User: The target is a DUF4488 domain-containing protein from a Flavobacteriales bacterium.

Target sequence: MKRLIFFLTVSVIMTQCANTEKNKKIESFSGWWIYGQGEHIFKEEKSLNEFQIVFLEEENDIELLYLSITEMEYFPMECIMKGYIDNNILKVIDFEITYIQGCGQELE

Starting nanobody, numbered sequentially: QVQLQESGGGLVQAGGSLRLSCAGSGRTDSILHMAWFRQAPGKEREFVSSIFWENDYTVYRDSVKGRFTIARDNAANAVYLQMNSLKPEDTAVYYCAANLRGRLRLYWGQGTQVTVSS

In silico complex, binder last:
């Protein structure tokens, strides 16, 4: 009885400490990436909530990457963002374009 | 993870044409799209054109539509920029760029100078 209770208590405590020390779980968020005037916003499709984006491993020229896909500021890029939400900010490690829309798309 | 090499720049008179090439080596099997940018002295680097590997969809900045054509070589990990009806304002260093699957960045070539004289 006392040995079993002690081991269970220690196991729960160690599991809780390990869980609280783990990094945030990376999830996928479908929606639209919108960039303009130095601001990156993500509008999530399911909730229609808008989040400021912070890129966790910001590479040089992330805005140029955006423009190489959309051509112009404020054009919504349909994508999946991979990262996590913390304090109403979407912290991103990767993305995937899910649909290439409109701007520059009209080949006559 | 990918190396890009531009070629085909040079001096041309207004109204003339040039064809730029960009060859990729390294992890070219992960390319999602490639793009051309340009930078004139004292100005910010600006987008010119891009092409997507999945569906060959192309994008152009408005000021080059109808004059420039981006295409990829089906047999190579390369893109071309055919530049027609060149204007003095097209004078810049032209940079090739690539985005790879799983990377939130562009990989850049070294650039090639295009000079359009009046």
């Amino acid at each position: 009885m006392k040995r079993l209770i002690f081991f269970l208590t220690v196991s729960v405590i160690m599991t809780q400490c390990a869980n609280t020390e783990k990094n945030k779980k990376i999830e996928s968020f479908s929606g639209w990436w919108i960039y303009g005037q130095g601001e990156h916003i993500f509008k999530e499709e399911k909730s229609l909530n808008e989040f400021q984006i912070v890129f966790l491993e910001e590479e040089n020229d992330i805005e140029l990457l955006y423009l190489s896909i959309t051509e112009m500021e404020y054009f919504p890029m349909e994508c999946i963002m991979k990262g996590y939400i913390d304090n109403n900010i979407l912290k991103v490690i990767d993305f995937e374009i899910t649909y290439i829309q409109g701007c520059g798309q009209e080949l006559e | 993870q990918v190396q890009l090499q531009e070629s085909g720049g040079g001096l041309v008179q207004a109204g003339g044409s040039l064809r730029l090439s960009c060859a990729g080596s390294g992890r070219t099997d992960s390319i999602l799209h490639m793009a051309w940018f340009r930078q004139a002295p004292g100005k910010e680097r600006e987008f010119v054109s891009s092409i997507f590997w999945e569906n060959d969809y192309t994008v152009y900045r408005d000021s080059v539509k109808g004059r420039f054509t981006i295409a990829r070589d089906n047999a190579a990990n390369a893109v071309y920029l055919q530049m027609n009806s060149l204007k003095p304002e097209d004078t810049a260093v032209y940079y090739c760029a690539a985005n790879l699957r799983g990377r939130l960045r562009l990989y850049w070539g070294q650039g090639t100078q295009v000079t359009v004289s009046s």

All structures and binding changes here are computed, and none is confirmed by measurement.

How does F52L alter the way the binder recognises the target?

Advisor: Predicted recognition worsens greatly. The binder's F52, in CDR2, rests against target I69 and I100, while leucine makes no lasting contact, probably because it cannot span those hydrophobic side chains. The starting design remains the reference, meaning the best so far.

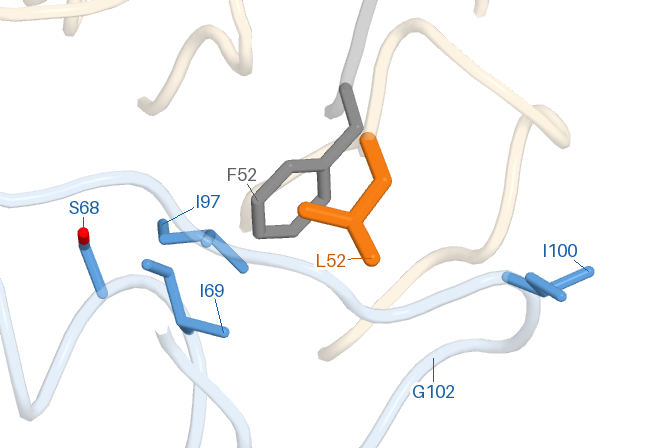
F52L near target I69 and I100, with the old side chain gray, the new one orange and target residues blue. Throughout, dashed lines are the polar contacts of just the one model drawn; the text goes by what most predictions agree on, which may be fewer bonds.

User: Could L32N give the binder a tighter hold?

Advisor: Yes, a tighter hold is predicted. In CDR1, leucine has no steady contact and asparagine only grazes target I97, which hardly explains the gain. This design becomes the reference.

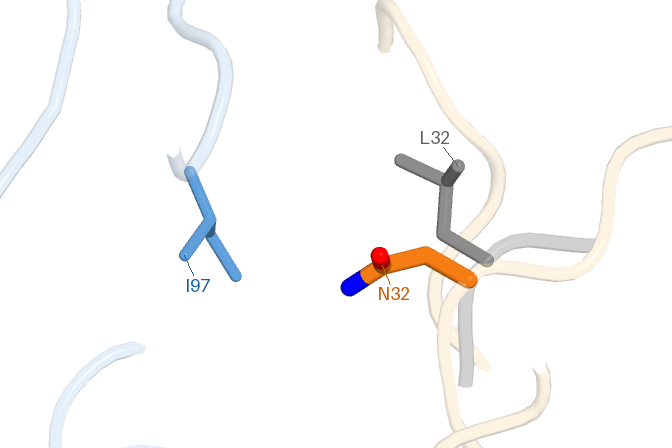
L32N beside target I97.

User: With A35V/Y57H/L106R, does the binder become less sticky?

Advisor: Yes, far less sticky in the prediction. In the reference, binder A35 brushes target S68, Y57 lies along target I100, Q101 and G102 with a hydrogen bond to the Q101 backbone, and L106 meets target L64 and L65. Arginine may suit those leucines poorly, but no reliable pose emerges and no single edit can be blamed.

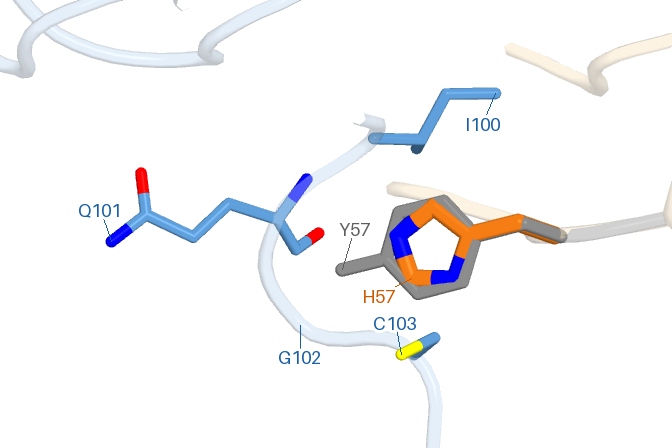
Y57H laid onto the earlier pose, near target I100, Q101 and G102.

User: How does F52R/R105Y/L106V alter recognition?

Advisor: Modelled recognition worsens sharply. The edits replace the binder's ring against target I69 and I100, its arginine against target E59, and its leucine against target L64 and L65. The variant cannot be placed with confidence, though losing F52 is already costly in F52L.

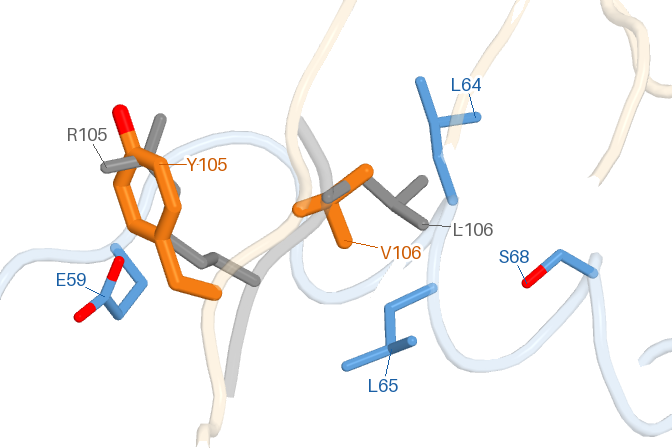
L106V and R105Y laid onto the earlier pose, near target E59, L64 and L65.

User: Could N99H/L104F tighten the hold?

Advisor: Yes, the computed hold is tighter, and this is the new reference. Both edits are in CDR3. Histidine keeps asparagine's contact with target L65 and adds F95. Phenylalanine keeps leucine's contacts with target F55, I62, I93, D94 and F95, reaches W33, M81 and V92, and gains a backbone hydrogen bond with N60. The ring seems to fill a mostly hydrophobic pocket more fully, although either edit may contribute.

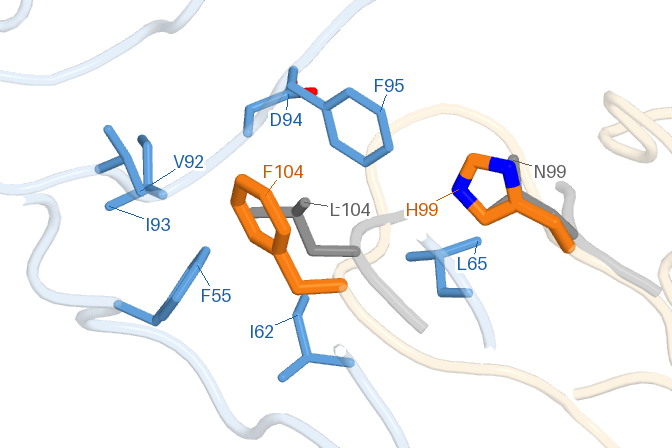
L104F and N99H among target F55, I62, L65 and F95.

User: Does H99K/R105A make the binder less sticky?

Advisor: Yes, it is expected to be much less sticky. Binder H99 touches target L65 and F95, and R105 touches target N60. Lysine may fit that nonpolar surface badly, and alanine has little reach, but without a dependable pose the cause is uncertain.

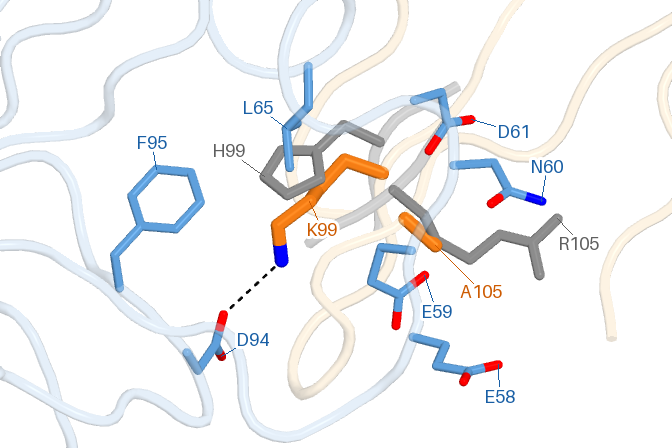
H99K and R105A near target N60, L65 and F95.

User: What does R101K do to recognition?

Advisor: Predicted recognition is essentially unchanged, so the reference stays. Neither side chain at this CDR3 position steadily touches the target, and the positive charge is preserved.

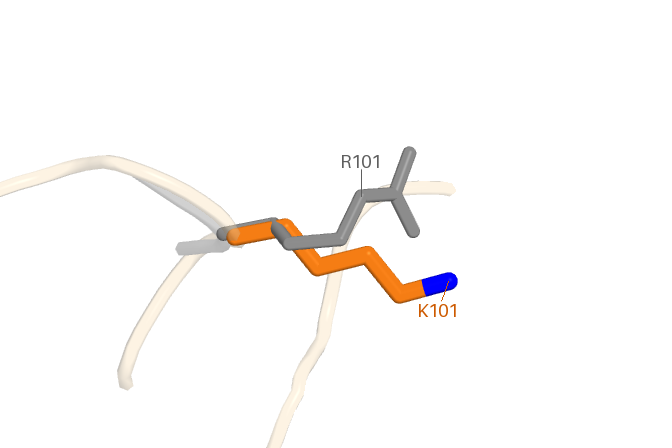
R101K, with no target residue close enough to be drawn.

User: Could G102Q give a tighter hold?

Advisor: No, the modelled hold stays similar, and the edit is not kept. The binder's glycine skims target I93, D94 and F95. Glutamine lies against target D94 and E96 and hydrogen-bonds to E96. Such a bond may simply replace one with water.

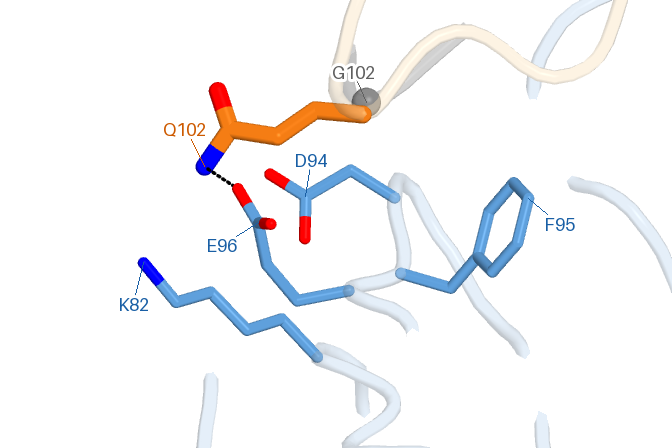
G102Q beside target D94 and E96.

User: Is the binder less sticky with A35G/Y57N/L106N?

Advisor: Yes, much less so by prediction. Binder A35 only brushes target S68, but Y57 covers target I100 through G102, and L106 contacts target L64 and L65 while its backbone bonds to N60. Asparagines offer less nonpolar surface, a plausible cost, though no trustworthy pose shows the new contacts.

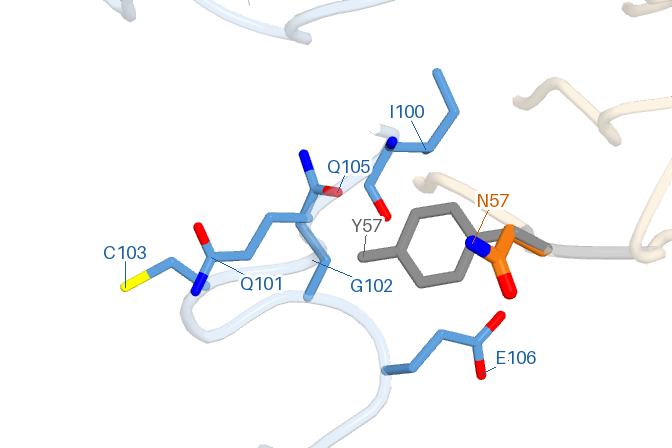
Y57N laid onto the earlier pose, near target I100, Q101 and G102.

User: How does F104M alter recognition?

Advisor: Computed recognition worsens. Methionine still meets target F55, I62, D94 and F95, but loses W33, M81, V92, I93 and the backbone bond with N60. This isolated edit suggests that the pocket prefers a broad ring to a flexible hydrophobic chain.

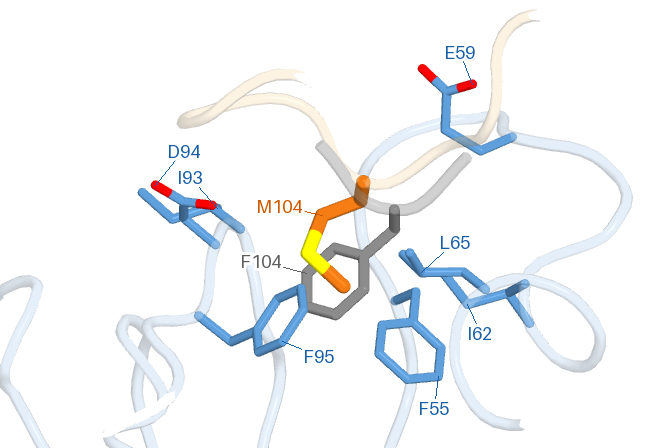
F104M among target F55, I62 and F95.

User: Could S50V/V59A tighten the hold?

Advisor: No, a far looser hold is predicted. In CDR2, S50 hydrogen-bonds to the backbone of target S68, which valine, lacking a hydroxyl, merely grazes. Alanine keeps V59's contact with target E71, and binder D62 no longer sits near that like charge. The lost hydrogen bond is a likely cause, but it is not isolated.

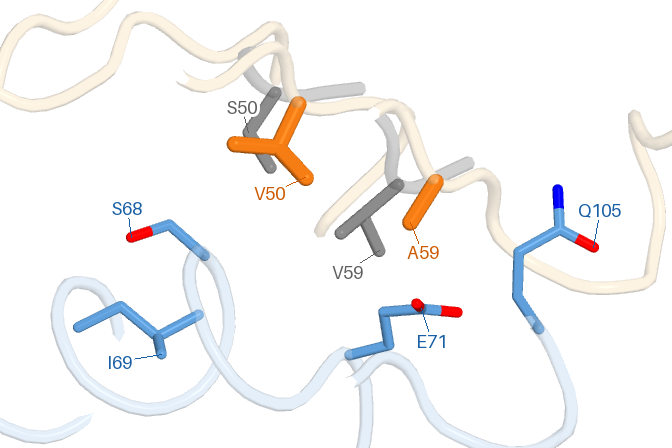
V59A and S50V near target S68 and E71.

User: Does H33L/F104I leave the binder less sticky?

Advisor: Yes, far less sticky in the model. In CDR1, H33 hydrogen-bonds to target S68 and touches I69, whereas leucine meets target L65 instead. Isoleucine at binder position 104 loses target W33, M81, V92 and the N60 bond. The pose shifts, bringing this isoleucine and binder R105 against target E57. Both edits may disturb the fit.

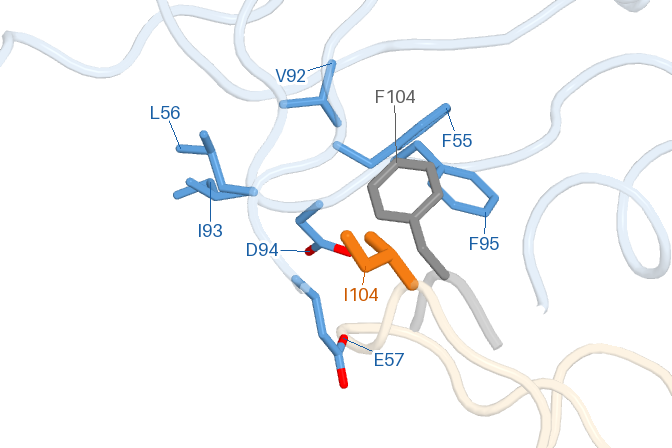
F104I near target F55, E57 and F95.

User: How does W53F/R101K/G102R alter recognition?

Advisor: Predicted recognition improves, making this the reference. Binder positions 53 and 101 have no steady contact before or after. Arginine at 102 settles against target D94, which glycine only skims. Positive charge plausibly suits that acidic spot, and R101K alone is neutral, but W53F could contribute indirectly.

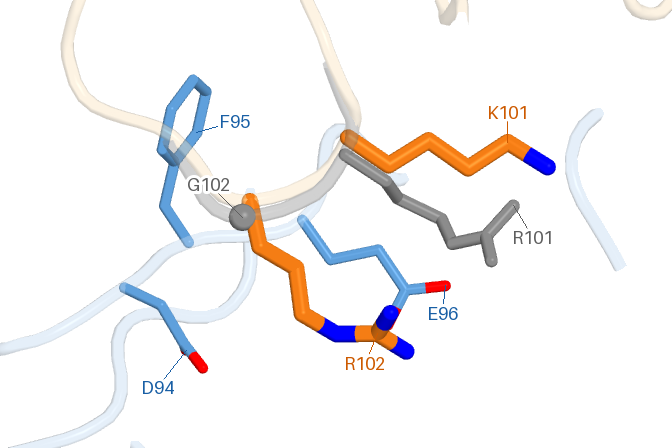
G102R and R101K near target D94, F95 and E96.

User: Could E54I give a tighter hold?

Advisor: No, the expected hold is similar, so the reference stands. In CDR2, glutamate has no stable contact, while isoleucine reaches target L107. Binder N55 gains a hydrogen bond to target Q105, and binder Y57 bonds to the target's Q101 backbone and touches its G102. These additions bring no clear benefit.

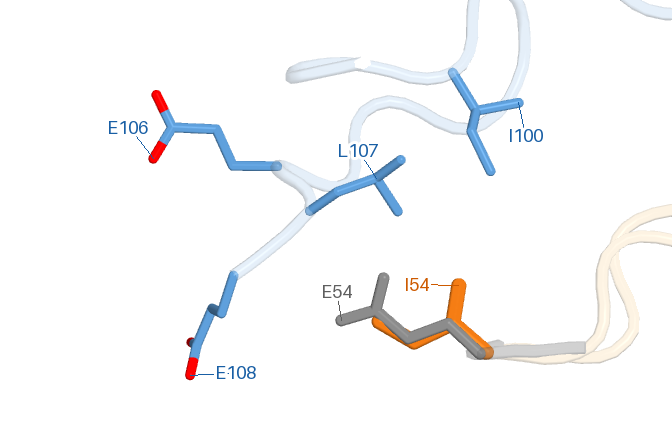
E54I near target L107.

User: With S50G/R102L/L106E, does the binder become less sticky?

Advisor: Yes, predicted stickiness drops steeply. The edits remove the binder's hydroxyl that bonds to target S68, its arginine against target D94, and its leucine against target L64 and L65. Glutamate seems ill suited to a nonpolar patch beside target D61, but no credible pose is available to check this.

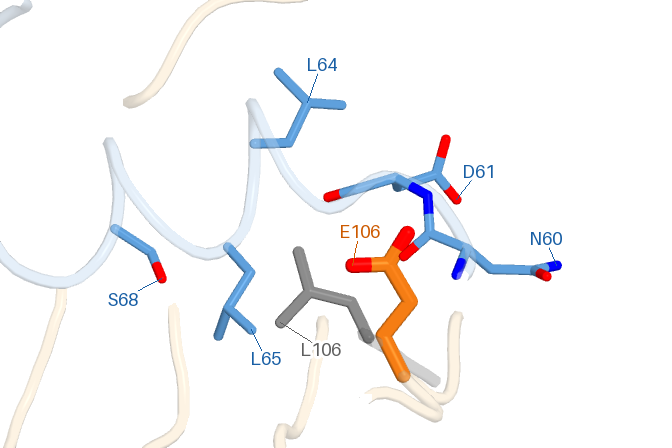
L106E laid onto the earlier pose, near target D61, L64 and L65.

User: What happens to recognition with F52V/E54F/L106M?

Advisor: Modelled recognition worsens greatly. Binder E54 has no steady contact to lose, but F52 covers target I69 and I100, and L106 meets target L64 and L65. The variant's pose is unresolved. As with F52L, losing the ring may be enough, so methionine's own effect is unknown.

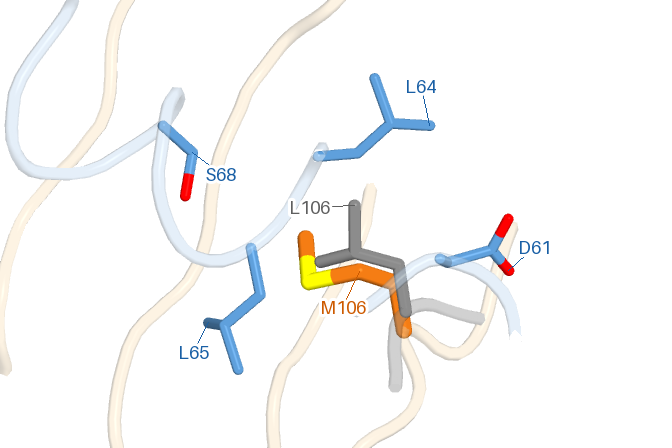
L106M near target L64 and L65.

User: Could R102Y tighten the hold?

Advisor: No, the computed hold is looser. Tyrosine keeps arginine's contact with target D94 and adds E96 and a backbone hydrogen bond with F95. As with glutamine here, extra contacts do not help, which suggests that charge matters more beside these acidic residues.

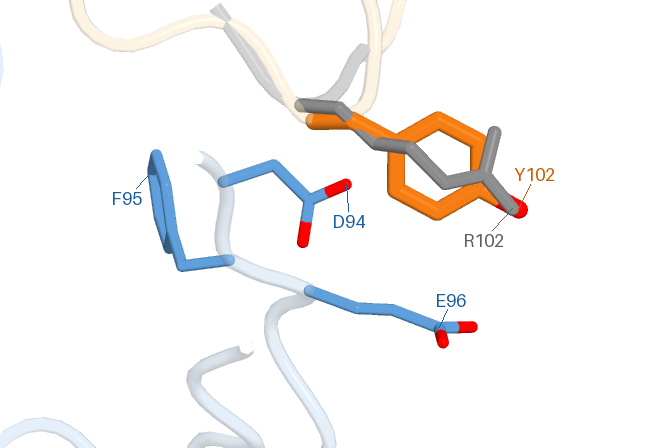
R102Y beside target D94, F95 and E96.

User: Which design is best overall, and what does this target want?

Advisor: The best carries L32N/W53F/N99H/R101K/G102R/L104F. It is predicted to bind far better than the start, with a confidently modelled interface.

Final sequence: QVQLQESGGGLVQAGGSLRLSCAGSGRTDSINHMAWFRQAPGKEREFVSSIFFENDYTVYRDSVKGRFTIARDNAANAVYLQMNSLKPEDTAVYYCAAHLKRRFRLYWGQGTQVTVSS

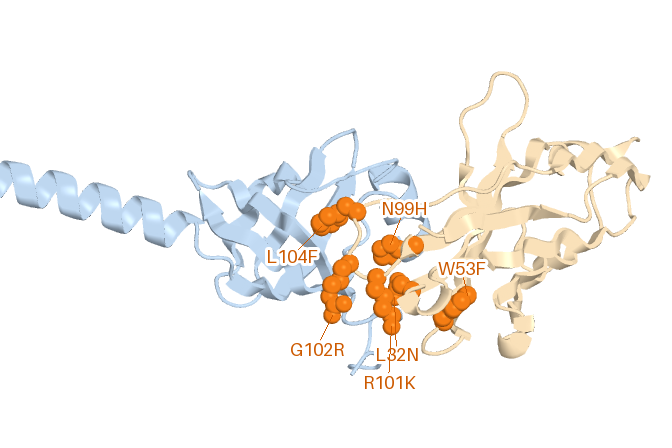
The final complex, with the target pale blue, the binder pale orange and side chains that differ from the start as orange spheres.

The predictions most clearly favor aromatic rings at two binder positions: F104 in the pocket around target F55, I62 and F95, and F52 against target I69 and I100. Binder N32 is also favored, for unclear reasons.

Combined edits give weaker support for the binder's H33 and S50 as hydrogen-bond partners of target S68, Y57 along target I100 and Q101, H99 against target L65 and F95, and L106 on target L64 and L65. Binder R102 suggests that positive charge suits target D94. The framework's F37, F47 and W108 also contact the target's helical stretch, but are untested.

The predictions argue against replacing either key ring with an aliphatic side chain and, more tentatively, against removing the hydrogen bonds to target S68 or putting polar or charged residues at binder position 106. Extra contacts from binder positions 54 and 102 are not in themselves predicted to strengthen binding.